# Side-chain preferences of a minibinder against a bacterial polyketide cyclase

Target, a bacterial polyketide cyclase: MSVEQVVRGFIEQVRSGKSPELSAQYLAPVVIAHQIVSGVSEAIERTPENYRLHVEEFLEAYGSYELLIEEFLVQDEKVYVRWRQEGRHVGNILGYEPTGLKLSTVGSAVYRVSGNKIVEYWIQQENQGLLNQLEANLEQFS

Starting binder, 81 residues: MSFKYTEEDREKAIRKKFDEKELDELLKNIEGIGNITLKDGIYEVAFKDKDGNIYIYDLNKEELKKFRDLAFKYLAPYLVQ

The starting binder meets the target in three areas. Its first strand runs beside the target loop from Asn92 to Glu97. Its third helix, together with strand residues Leu38 and Tyr43, lies against the target helix spanning Asn127 to Glu139. Its C-terminal tail, Val80 and Gln81, reaches into a pocket lined by the target's Arg15, Tyr51, His54, Phe58, Tyr65, Tyr121, Ile123 and Gln125.

All structures and binding effects described here are computed, and none is measured. Each design is made from, and compared with, the best sequence so far, called the parent sequence. Edits always refer to binder positions.

## The tail and the contacts around the target loop

The design carrying V80W is level with the starting sequence by the score. Like valine, Trp80 rests against the target's Ile123 and Gln125 and hydrogen-bonds through its backbone to His54. The larger ring also reaches target Gln35, so there appears to be room here, although filling it brings no predicted gain.

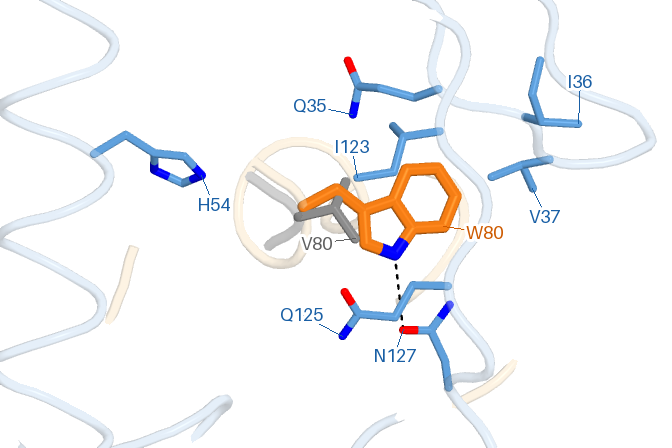
V80W near target Gln35, His54, Ile123 and Gln125, with the old side chain in gray, the new one in orange and target residues in blue. Each close-up shows one of several predicted models, with close polar atoms joined by dashes; the text goes by what most predictions agree on, which may be fewer bonds.

I36T is computed to be neutral, and isoleucine stays. Ile36 makes a backbone-to-backbone hydrogen bond with target Gly95 and lies against Gly95 and Tyr96. Threonine keeps the bond but gives up the packing, while contacts elsewhere are both gained and lost. Both residues branch at the β-carbon, a shape that suits strands and may hold the backbone in place.

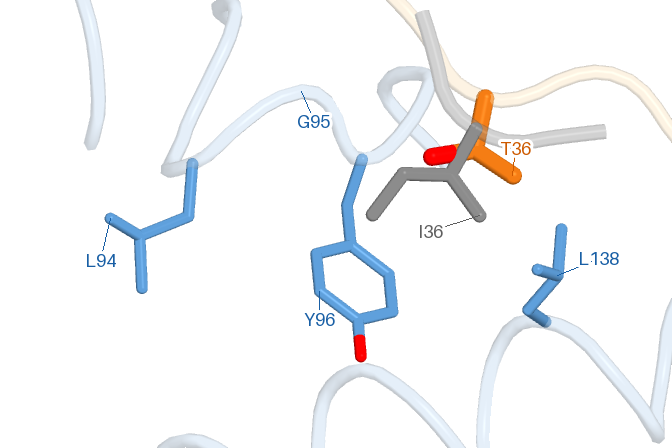
I36T beside target Leu94, Gly95 and Tyr96.

S2M is expected to make little difference and is not retained. Ser2 hydrogen-bonds to target Asn92, whereas methionine lies against Asn92 and Gly95 without that bond. The added surface contact may offset the lost polar interaction.

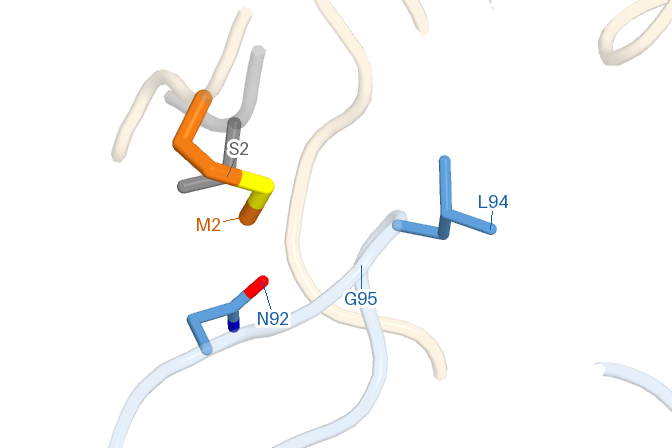
S2M with target Asn92, Leu94 and Gly95.

The E22D/D69K design also ties with the parent sequence, which remains unchanged. Position 22, in the binder's second helix, has no lasting contact with the target as either acid. In the third helix, Asp69 only grazes target Gln128, while Lys69 settles against Glu135. Lysine suits an acidic neighbor, but binder Pro77 also loses its packing against target Gln35, and the pair yields no net benefit.

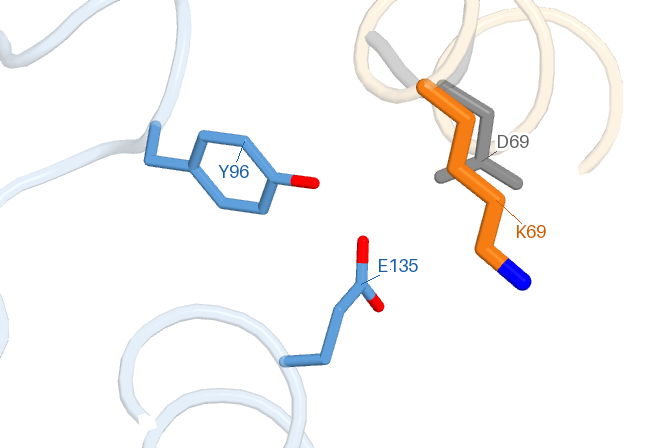
D69K near target Tyr96 and Glu135, with the old binder superimposed on the new pose.

With V80N, the design is predicted to bind better and becomes the parent sequence. Asn80 preserves valine's contacts with target His54, Ile123 and Gln125. It adds a side-chain hydrogen bond to target Asn127 and a backbone hydrogen bond to Arg46, although binder Asn35 and Pro77 lose bonds elsewhere. A small amide plausibly makes use of polar groups around the pocket that valine's side chain cannot engage.

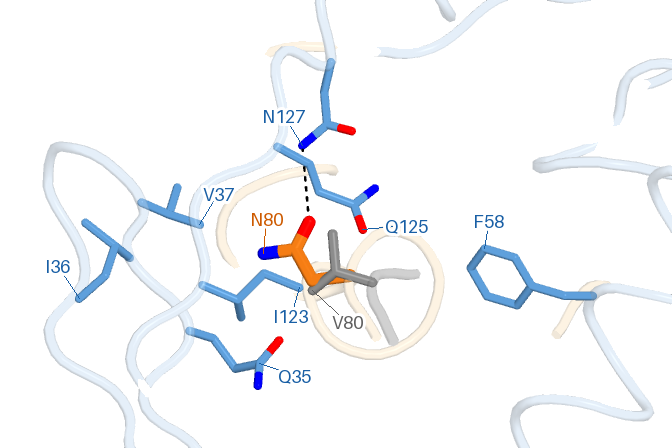
V80N among target Gln35, Ile123, Gln125 and Asn127.

## The face along the target helix

Y43M/N80W is far inferior by the score. Tyr43 lies against target Leu138 and hydrogen-bonds to Glu139, whereas methionine makes only glancing contact with that helix. Trp80 still fits against target Ile123 and Gln125, but lacks asparagine's hydrogen bonds to His54 and Asn127. Because tryptophan only matches valine in the earlier design, giving up Asn80 probably explains part of the drop, and losing the tyrosine may add to it.

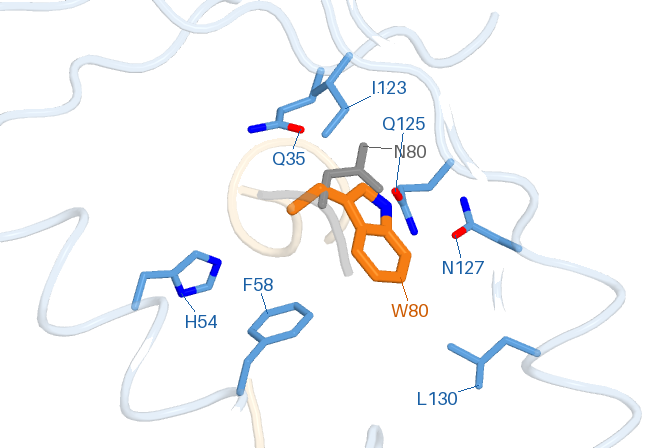
N80W among target Gln35, His54, Ile123, Gln125 and Asn127.

The Y43L/F72M design is computed to be unfavorable. Leu43 has no persistent target contact, and nearby binder Leu38 comes away from target Leu138, Glu139 and Ser142. At position 72, phenylalanine touches target Val37 and Asn127, while methionine touches Leu94, Asn127 and Leu131. Since Met72 remains well engaged, removal of the tyrosine is the likelier cause, though this design does not separate the edits.

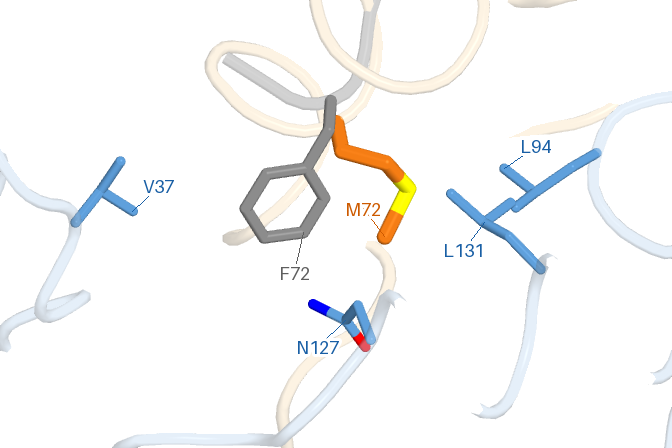
F72M with target Val37, Leu94, Asn127 and Leu131.

R68M/F72M is expected to help, and both edits are carried forward. Arg68 forms hydrogen bonds with target Gln128 and Asn132 and a salt bridge with Glu135. Met68 gives these up, keeps the contact with Leu131 and adds one with Tyr96, while Met72 again meets target Leu94, Asn127 and Leu131.

Flexible nonpolar side chains may suit this largely hydrophobic patch, where partly burying an arginine would carry a desolvation cost. Neither edit is tested alone, so the gain belongs to the pair. It does show that Met72 is compatible with a better prediction when Tyr43 is present.

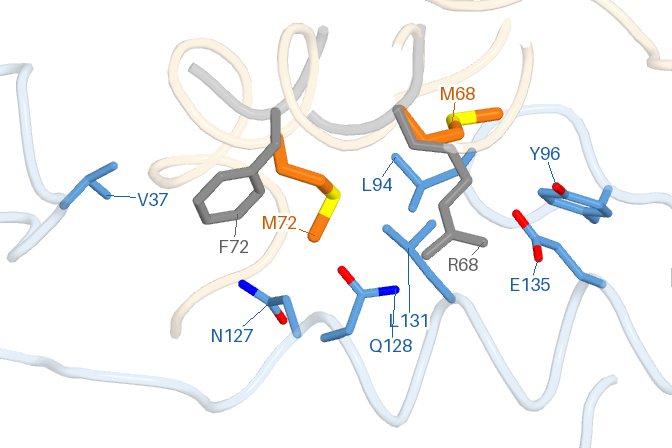
R68M/F72M facing target Leu94, Tyr96, Asn127, Leu131 and Glu135.

The K73W design is predicted to bind worse. Lys73 lies across target Val37 and Val40, presumably using the hydrocarbon part of its side chain. Tryptophan merely brushes Ser38, and binder Pro77 loses contact with target Gln35 and Ile44. The rigid ring seems unable to follow the surface as lysine does, despite being more hydrophobic.

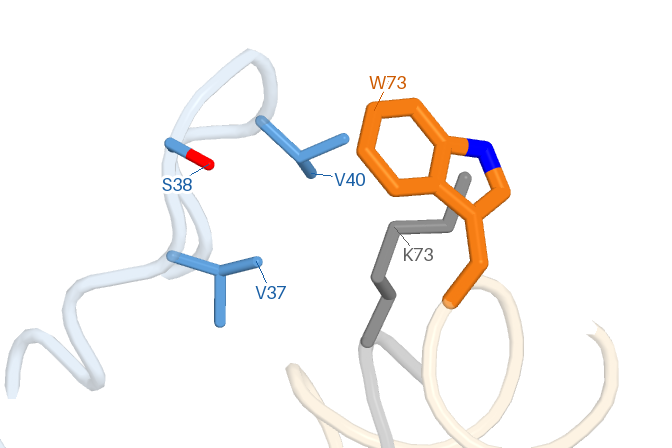
K73W beside target Val37, Ser38 and Val40.

## The first strand, the pocket and the acidic surface

N35R is superior by the score and joins the parent sequence. Asn35 hydrogen-bonds to target Asn92 and Glu97. Arginine loses those bonds but stays against Glu97, and the backbone of binder Gly34 now bonds to Asn92. Binder Leu38 also regains contact with target Leu138 and Ser142. A positive charge beside Glu97 may account for the gain, although no salt bridge appears in the model.

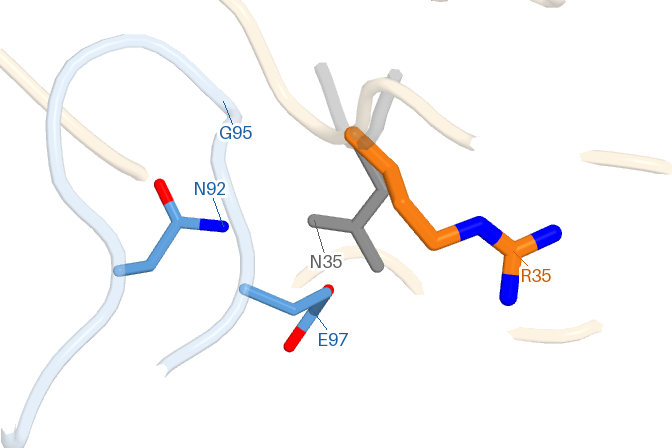
N35R next to target Asn92, Gly95 and Glu97.

For N80I/Q81I, predicted binding is about the same, so the parent sequence stands. Ile80 lies against target Ile123 and Gln125 without the backbone bonds to Arg46 and His54. Ile81 loses glutamine's hydrogen bonds to target Arg15, Tyr65 and Tyr121, but keeps the packing against Arg15, Tyr51, His54 and Phe58 and extends it to Val55. Nonpolar contact in the pocket may compensate for the missing bonds.

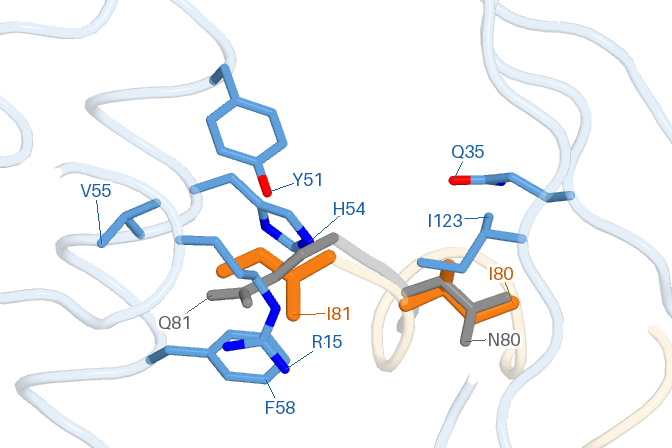
N80I/Q81I among target Arg15, Tyr51, His54, Val55, Phe58 and Ile123.

I36S is computed to be strongly unfavorable. Serine retains neither the backbone bond to target Gly95 nor the packing against Gly95 and Tyr96. The disturbance spreads along the binder strand: Ile33 leaves target Gly95, Gly34 loses its bond to Asn92, and Arg35 shifts from Glu97 toward Gly95 and Tyr96. Given the earlier tolerance of threonine, a small unbranched residue probably fails to keep the strand aligned.

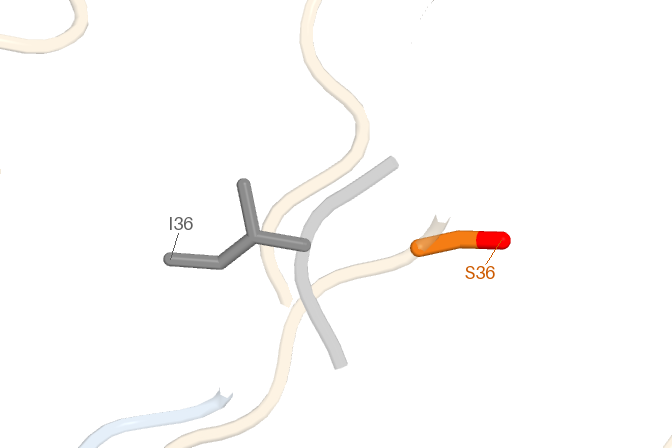
I36S with the old binder superimposed on the new pose and no target residue near enough to be drawn.

The S2K/K61Q design is expected to hurt binding considerably. Position 2 is marginal before and after, with serine skimming target Asn92 and lysine skimming Glu57. Lys61, however, forms a salt bridge with target Glu139, which glutamine replaces with a hydrogen bond to Glu135. Binder Gly34, Pro77 and Gln81 also lose contacts. The missing charge pair is the more plausible cause, but the edits are not tested separately.

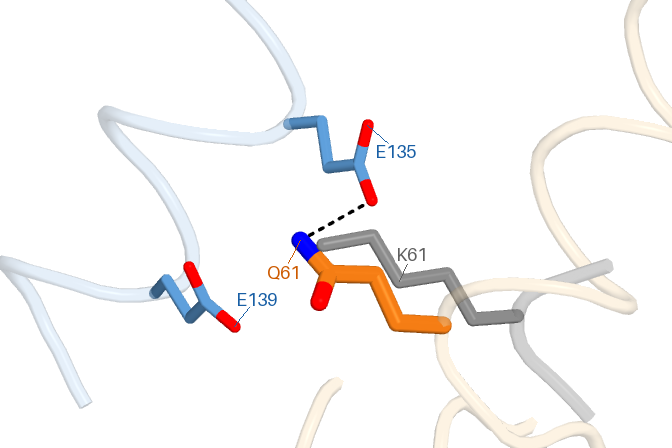
K61Q with target Glu135 and Glu139.

R35K leaves the score essentially unchanged, and arginine is kept. Lysine sits against target Glu97 just as arginine does, and binder Asn80 gains a hydrogen bond to target Gln35. The tie suggests that a long, positively charged side chain serves at this position, whichever group carries the charge.

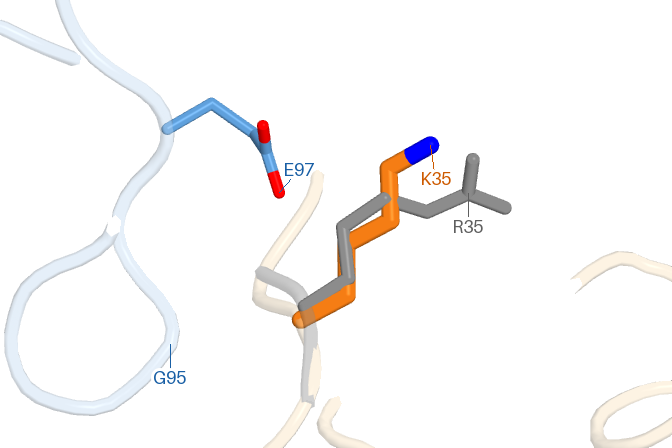
R35K beside target Gly95 and Glu97.

With I36N, the design is predicted to bind much worse. Asparagine, like serine, loses the hold on target Gly95 and Tyr96, and binder residues 33 to 35 again shed contacts with the loop. New hydrogen bonds from binder Ser2 to target Asn92 and Leu94 do not make up for this. Asparagine is similar in size to threonine, which points to β-branching as the feature that matters, although threonine is tested in an earlier parent sequence.

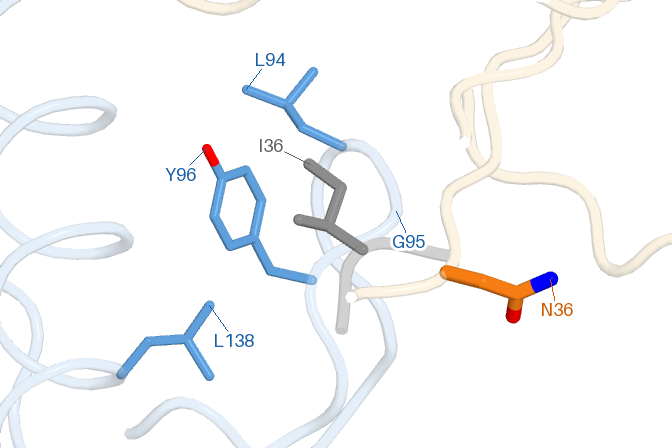
I36N near target Leu94, Gly95, Tyr96 and Leu138.

## The end of the binder's third helix

L79E is computed to have little effect and is not adopted. Glutamate rests against target Leu94 as leucine does, probably through its methylene groups, with the charge left toward solvent. Elsewhere, binder Lys61 gains contact with target Glu135, and Gln81 loses its hydrogen bond to target Tyr65.

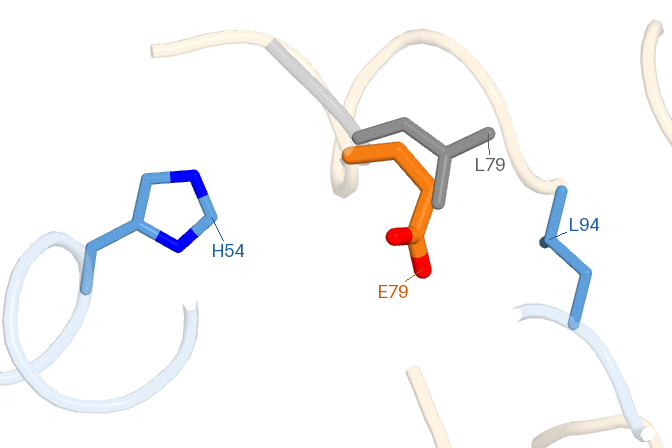
L79E with target His54 and Leu94.

The Y78P design is inferior by the score. Tyr78 hydrogen-bonds to target Glu42, whereas proline makes no stable contact. The tail also rearranges: Asn80 leaves target Ile123, and Gln81 loses its bond to target Arg15 while picking up Gln35, Arg46 and Ile123. Proline lacks a backbone NH and restricts the chain, so it may distort the helix end that positions the tail.

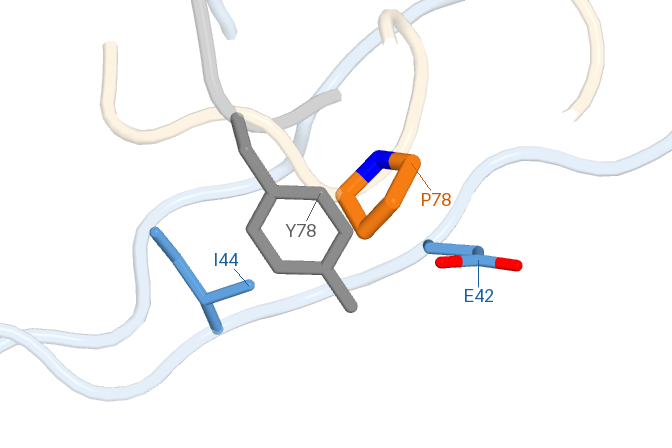
Y78P beside target Glu42 and Ile44.

## The interface as a whole

The best design overall is N35R/R68M/F72M/V80N, which is predicted to bind far better than the starting binder and has a confidently modelled interface.

Final sequence: MSFKYTEEDREKAIRKKFDEKELDELLKNIEGIGRITLKDGIYEVAFKDKDGNIYIYDLNKEELKKFMDLAMKYLAPYLNQ

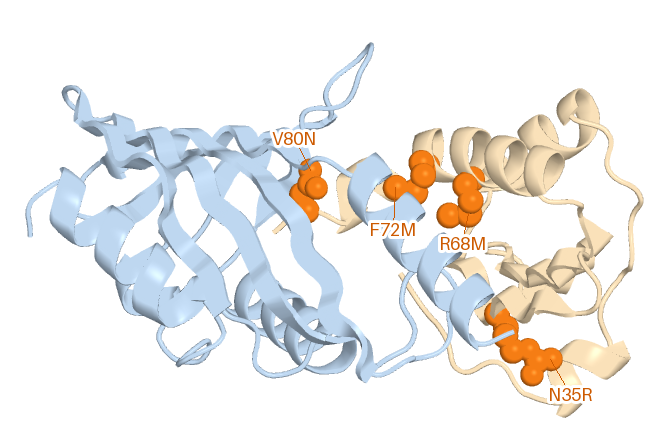
The whole final complex, with the target in pale blue, the binder in pale orange and the side chains that differ from the start as orange spheres.

At the target loop, the predictions favor a binder strand that keeps its backbone bond to Gly95. Position 36 appears to need a β-branched residue: isoleucine serves and threonine is tolerated, while serine and asparagine should be avoided. Position 35 does best with arginine or lysine beside target Glu97.

Along the target helix, they favor methionines at binder positions 68 and 72, taken together, over the patch around target Leu94 and Leu131. Binder Tyr43 and Lys61 both engage target Glu139 and are best retained, since every design replacing either is predicted to bind worse, albeit always with a second edit present. Tryptophan at 73 and proline at 78 are each unfavorable alone, so lysine and tyrosine are preferred there.

In the pocket, the predictions favor asparagine over valine at position 80, next to a Gln81 that both packs and hydrogen-bonds. A pair of isoleucines does about as well, whereas the bulk of tryptophan at 80 offers no advantage. Positions 2 and 79 tolerate the single edits tested, making them lower priorities than the strand pairing, the helix contacts and the seating of the tail.